Engineer: A lone arginine stands among the mostly uncharged strands and loops of this site. The target is a DUF2190 domain-containing protein from a marine sediment metagenome, and the binder is a nanobody.

Target: MTVATVIEAPTIFERRVIANATAVPIGTIMKLTDANTVVVSAADSDPFGGIAWVEHTASEGVTEMTVAMNGRWAITTTAAAIPPGNACSIGGADVVALATEADTIVGSVVGKVLNTIGGGGGVAIVEVGQLV

Starting nanobody: QVQLVESGGGLVQPGGSLRLSCAASGFTLIDYINYWVRQAPGKGPEWLSHMIGEGGDTKYTDSVKGRFTISRDNAKNTLYLQMNSLKPDDTAVYYCVALEPYESLEEYWGQGTQVTVSS

Computed backbone of the complex, before any changes:
């Protein structure tokens, strides 16, 4: 799986405690595990914790990282279709899927998809942090 | 006049290899998201792989990861798909696509090239 790619740079950032000792490349979609802690996202409907803006290495001794909370990003999708203008949510490790109302409740929404994604998957152009 | 022209398709035996080419004119591939899509008979389109920017940002769907490699020759303005270890399930028309990601979000599609994998 591959990380998200920035198209237009974010302007809103958060500092989070990193609970994952593994390396986190720039562009990794993060899961929020409590009010201030992130891990690498791995599962559908994981709560959105931002997108890694600075690489974190497992042996740095640093327990905080910067995540982007907005920007325009290219993100790989699951196979399901996403109509343009619809919200997407975390759909697995570094992928997004069409958001459901349940995803809004659990905070899994990543942003608004600007292009058309057909039933065979693709690359969503996502305005991160923008709700429908 | 924007144009994408695919070539390199054909008949190949299972386990074989093919290299598809997609020549672009009227625009510069590096400024677009470049990707390959295939459509098997009676099925919907399936995204396979894409490349963004200077070529370091490549992505693959799980069914082709490790077997297919997307690449681009910027001097020739040409996108490639190297397909190895081909299977009968890879039989499809393969399309080259370019998506403008900043303003228009326009997609340009080639005409497709047929790949047939059979013994």
């Amino acid at each position: 799986m591959t990380v998200a790619t920035v198209i237009e740079a974010p302007t809103i950032f958060e500092r989070r405690v990193i609970a994952n000792a593994t390396a986190v490349p720039i562009g990794t979609i993060m899961k929020l595990t409590d009010a201030n802690t992130v891990v690498v996202s791995a599962a559908d409907s994981d709560p959105f914790g931002g997108i890694a803006w600075v690489e974190h290495t497992a042996s740095e001794g640093v327990t905080e990282m910067t995540v982007a909370m907005n920007g325009r990003w290219a993100i790989t999708t699951t196979a399901a279709a996403i109509p343009p203008g619809n919200a997407c949510s975390i759909g697995g490790a570094d992928v997004v899927a069409l958001a459901t109302e349940a995803d809004t409740i659990v905070g899994s929404v990543v942003g608004k998809v600007l292009n058309t994604i057909g039933g065979g998957g693709g690359v969503a152009i996502v305005e991160v942090g923008q709700l429908v | 006049q924007v144009q994408l022209v695919e070539s390199g398709g054909g008949l190949v035996q299972p386990g074989g290899s093919l290299r598809l080419s997609c020549a672009a004119s009227g625009f510069t591939l590096i400024d677009y998201i470049n990707y390959w899509v295939r459509q098997a008979p009676g099925k919907g389109p399936e995204w396979l792989s894409h490349m963004i920017g200077e070529g370091g940002d490549t992505k693959y769907t799980d069914s082709v990861k490790g077997r297919f490699t997307i690449s681009r020759d910027n001097a020739k303005n040409t996108l490639y798909l190297q397909m190895n270890s081909l299977k009968p399930d890879d039989t499809a028309v393969y399309y080259c696509v370019a998506l403008e990601p900043y303003e228009s979000l326009e997609e340009y599609w080639g005409q497709g090239t047929q790949v047939t994998v059979s013994s």

Analyst: Every structure and outcome here is a computed prediction, untested by experiment. Numbering runs sequentially along each chain, without an antibody scheme.

Engineer: The first round pairs I33L with L105R. Binder I33, in CDR1, grazes target A74, V123 and I125, while L105, in CDR3, rests on target L114 and I125. Keep it or drop it?

Analyst: Drop it; predicted binding suffers badly. No reliable pose emerges. A charge may be unwelcome on that hydrophobic patch, but either substitution could be responsible.

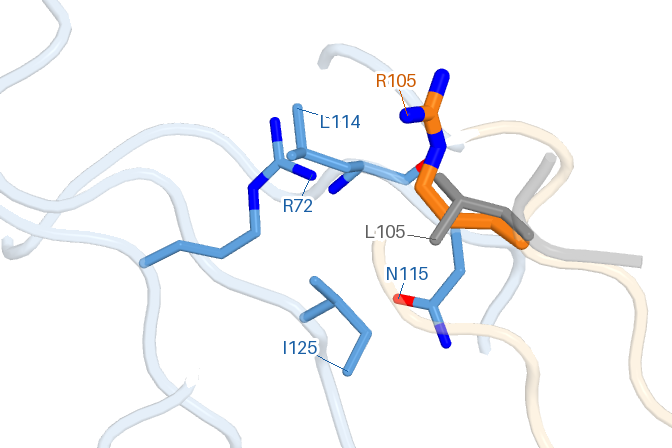
L105R, with the old side chain gray, the new one orange, and target R72, L114, N115 and I125 blue. Only one of the repeated predictions is pictured each time, with dashes for its possible hydrogen bonds; the discussion ignores those that don't recur across predictions.

Engineer: Binder T58, in CDR2, brushes target T2. Should T58N bind worse than the running best?

Analyst: No, it is predicted to bind better, and it carries forward. The asparagine has no stable contact with the target, so the contacts don't explain the gain.

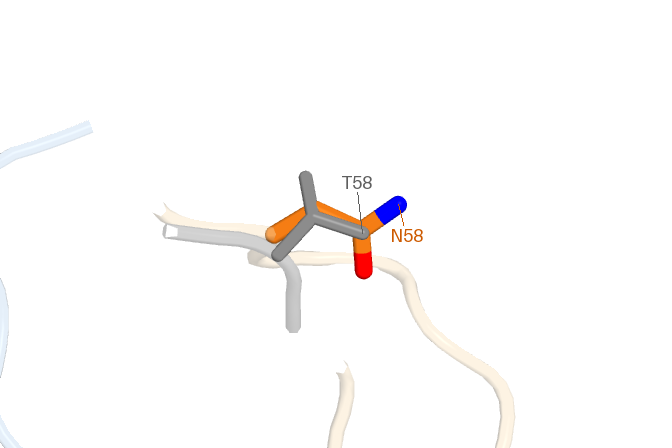
T58N, with no target residue near enough to draw.

Engineer: Binder D57, in CDR2, skims target T5, and L105 lies against target L114 and I125. Is D57I with L105Y going to bind worse?

Analyst: Yes, far worse in the prediction. Isoleucine settles on target T5 and tyrosine adds target N115. Binder K59 gains target T2, while framework W47 loses target G121. The bulky ring may shift the binder, though this round cannot separate the substitutions.

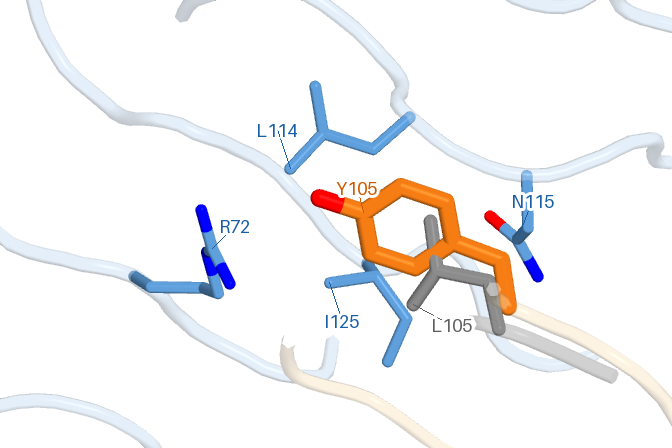
L105Y beside target R72, L114, N115 and I125.

Engineer: D57F with L105P replaces the same two residues. Is the effect on affinity enhancing, neutral or detrimental?

Analyst: Strongly detrimental, as modelled. Phenylalanine only grazes target M1 and V3, while proline retains target L114 and I125. Despite some added contacts elsewhere, binder Y102 loses its backbone hydrogen bond to target R72, possibly because proline reshapes CDR3.

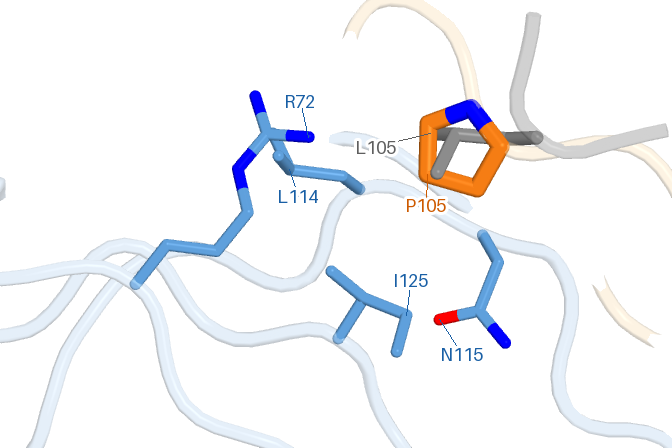
L105P beside target R72, L114, N115 and I125.

Engineer: Tell me what D57I alone does to affinity, replacing the aspartate that skims target T5.

Analyst: It lowers predicted affinity, although isoleucine again sits on T5, so extra contact is no guarantee. The loss is smaller than when L105Y accompanies it, suggesting that tyrosine has its own cost.

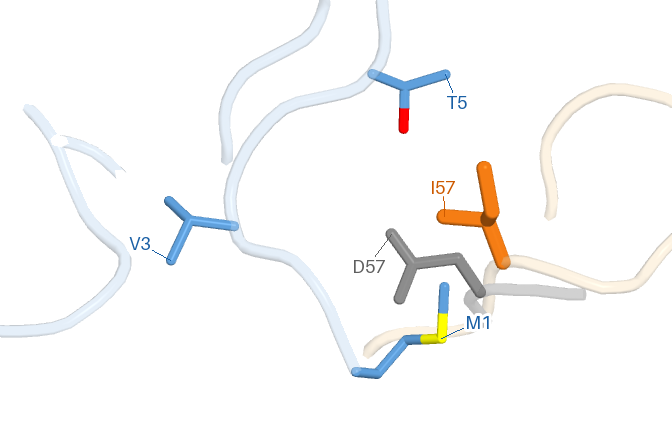
D57I beside target M1, V3 and T5.

Engineer: Binder N58 has no steady partner on the target. Does N58L improve affinity?

Analyst: No, computed affinity drops. Leucine finds no partner either, and binder K59 picks up target T2. Neither observation accounts for the loss.

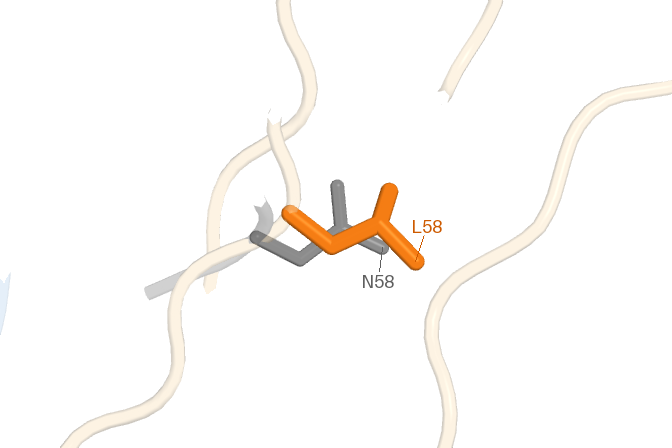
N58L, with no target residue near enough to draw.

Engineer: Binder H50, in CDR2, meets target V123. Y102, in CDR3, rests on target I7 and makes a backbone hydrogen bond to target R72. Would you keep H50T with Y102H?

Analyst: Keep it; predicted binding improves, making this the running best. Those contacts persist, and H102 adds a hydrogen bond to target E8. Binder W47 gains target V123 and K59 gains target T2, though L105 loses target I125. The new bond may help, as may room freed by the smaller threonine, but neither substitution can take sole credit.

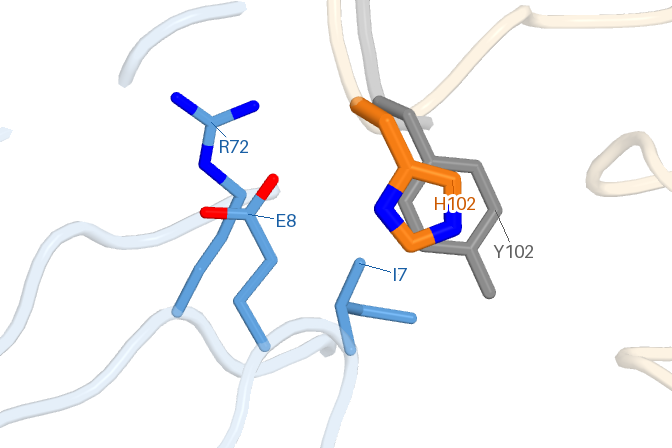
Y102H beside target I7, E8 and R72.

Engineer: Binder L105 now leans only on target L114. Should L105M bind worse than the running best?

Analyst: No, better binding is expected, and it carries forward. Methionine reaches both target L114 and I125, probably because its longer, flexible chain can span the two hydrophobic side chains.

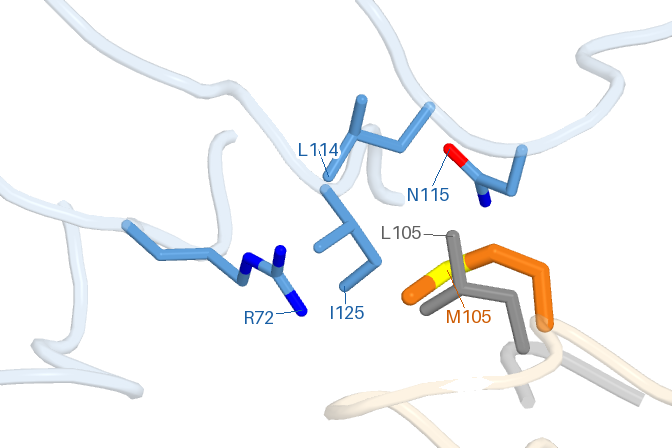
L105M beside target R72, L114, N115 and I125.

Engineer: With binder M105 touching that pair, is M105I going to bind worse?

Analyst: Yes, it is predicted to be worse. Isoleucine holds target L114 but trades I125 for N115. A shorter chain that branches near the backbone seems to lack the reach.

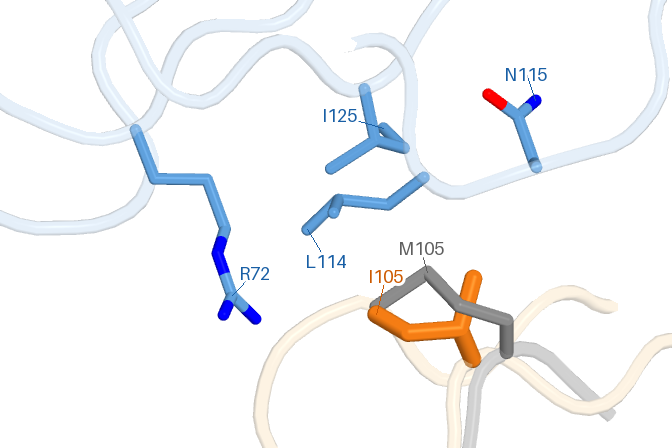
M105I beside target R72, L114, N115 and I125.

Engineer: Binder N58 still lacks a stable target contact. Classify the effect of N58F on affinity.

Analyst: Neutral in the prediction, so asparagine stays. The ring only brushes target T2, apparently too lightly to matter.

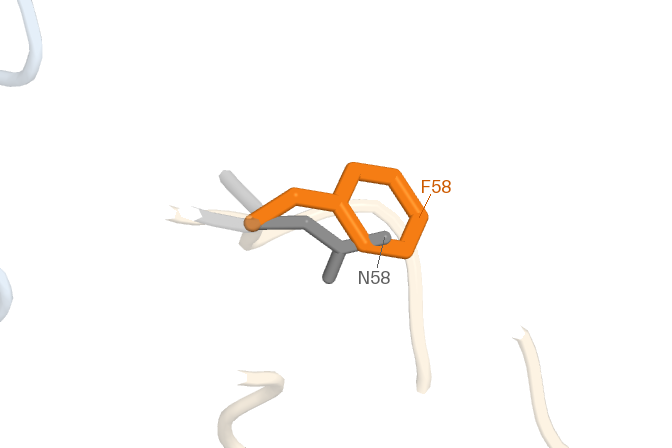
N58F, with no target residue near enough to draw.

Engineer: Binder I52, in CDR2, sits on target T5, and H102 engages target I7, E8 and R72. What does I52L with H102Y do to affinity?

Analyst: It lowers modelled affinity. Leucine still meets T5, and tyrosine retains I7 and R72, but it touches E8 without hydrogen bonding. That fits a useful histidine bond, although leucine's different shape could also contribute.

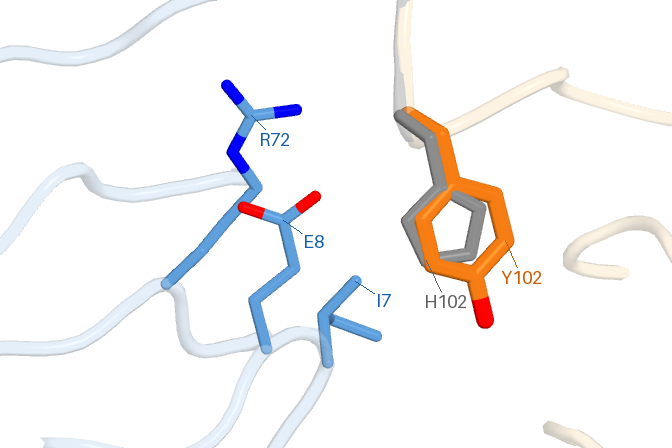
H102Y beside target I7, E8 and R72.

Engineer: Binder N58 has no regular partner, and M105 spans target L114 and I125. Does N58K with M105Y improve affinity?

Analyst: No, predicted affinity drops. Lysine grazes target T2. Tyrosine lies against target R72, L114 and N115 and hydrogen bonds to R72, but gives up I125. That loss may outweigh the additions, though the lysine's share is unknown.

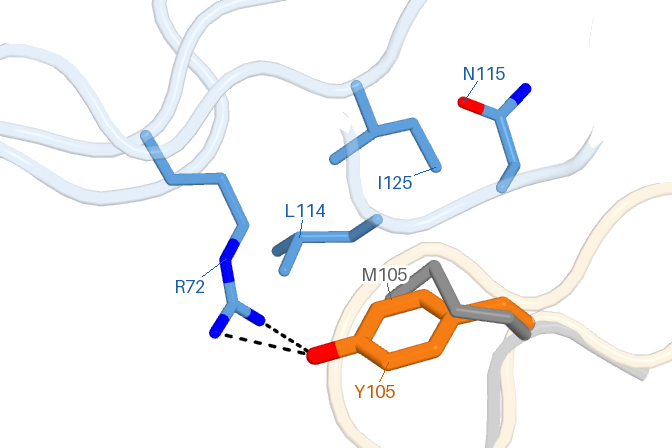
M105Y beside target R72, L114, N115 and I125.

Engineer: Binder T50 rests against target V123. Keep T50R or drop it?

Analyst: Drop it; computed binding suffers severely, with no dependable pose. A long, charged arginine probably cannot fit against that valine.

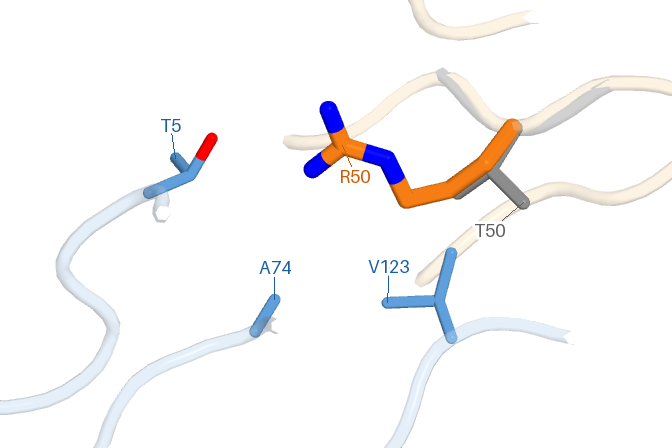
T50R laid onto the earlier design's pose, beside target T5, A74 and V123.

Engineer: T50S replaces that same threonine against target V123. Should it bind worse than the running best?

Analyst: Yes, far worse by prediction. Serine hardly reaches V123, binder K59 loses a hydrogen bond to target T5, and L99 loses contact with target N115. Threonine's methyl group likely fills a small space and steadies the surrounding interface.

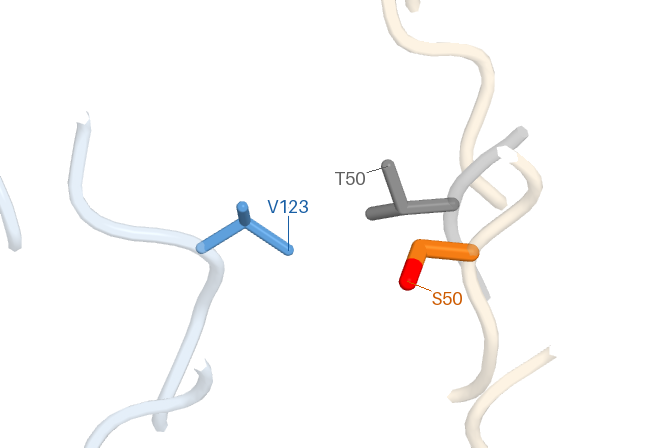
T50S beside target V123.

Engineer: Back at binder N58, with no steady target contact, is N58I going to bind worse?

Analyst: No, it is expected to bind about equally, and the running best stands. Isoleucine merely skims target T2, which presumably adds little.

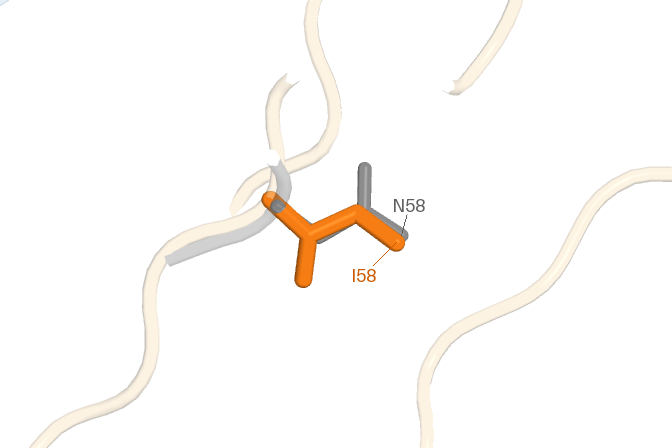
N58I, with no target residue near enough to draw.

Engineer: Binder I52 contacts target T5, and H102 contacts target I7, E8 and R72. Classify I52Y with H102D: enhancing, neutral or detrimental?

Analyst: Strongly detrimental to predicted affinity, with no trustworthy pose to inspect. Aspartate may repel target E8, tyrosine may crowd target T5, or both.

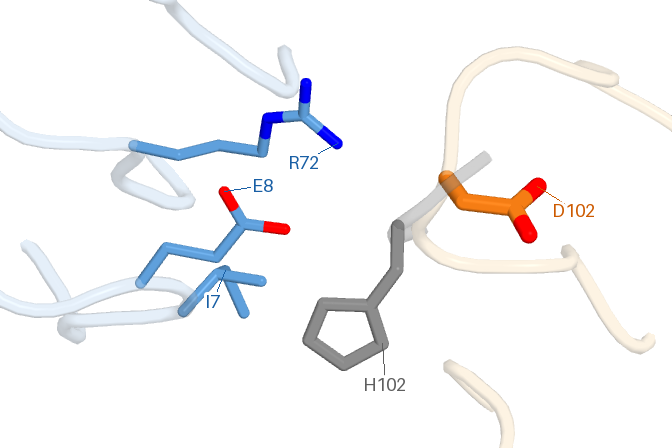
H102D laid onto the earlier design's pose, beside target I7, E8 and R72.

Engineer: Which design is best overall?

Analyst: The one carrying H50T, T58N, Y102H and L105M. It is predicted to bind far better than the start, with a confidently modelled interface.

Final nanobody: QVQLVESGGGLVQPGGSLRLSCAASGFTLIDYINYWVRQAPGKGPEWLSTMIGEGGDNKYTDSVKGRFTISRDNAKNTLYLQMNSLKPDDTAVYYCVALEPHESMEEYWGQGTQVTVSS

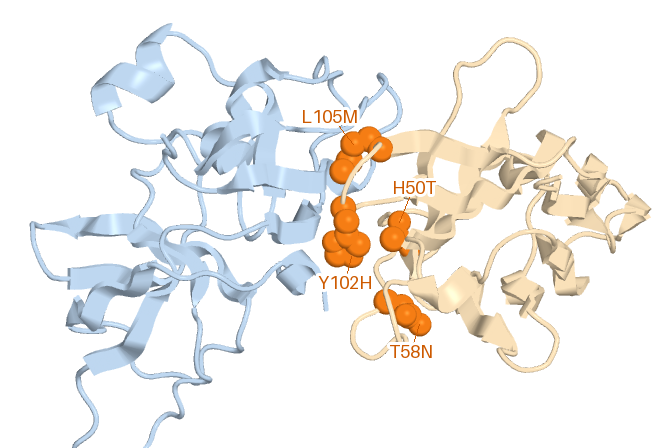
The final complex, with the target pale blue, the binder pale orange and side chains that differ from the start as orange spheres.

Engineer: What does this target want from a binder?

Analyst: The predictions favor closely fitted hydrophobic contacts supported by a few hydrogen bonds. Binder W47 covers target T76 and G121 through V123, with a backbone bond to G120. Binder I33 and L99 meet target I125, I52 rests on target T5, and K59 bonds to target T5 and the V3 backbone. Binder P101 and H102 lie on target I7 and bond through their backbones to target R72.

The clearest preferences are a compact threonine at binder position 50, against target V123, and a flexible methionine at 105, across target L114 and I125. Histidine at 102 appears to suit target E8, though it is never tested alone. At 58, asparagine, phenylalanine and isoleucine fare alike and leucine worse, for no evident reason.

The predictions disfavor serine or arginine at 50, isoleucine at 57, and isoleucine or probably tyrosine at 105. Arginine or proline at 105, aspartate at 102 and replacements at 52 are suspect, but only on the evidence of paired substitutions.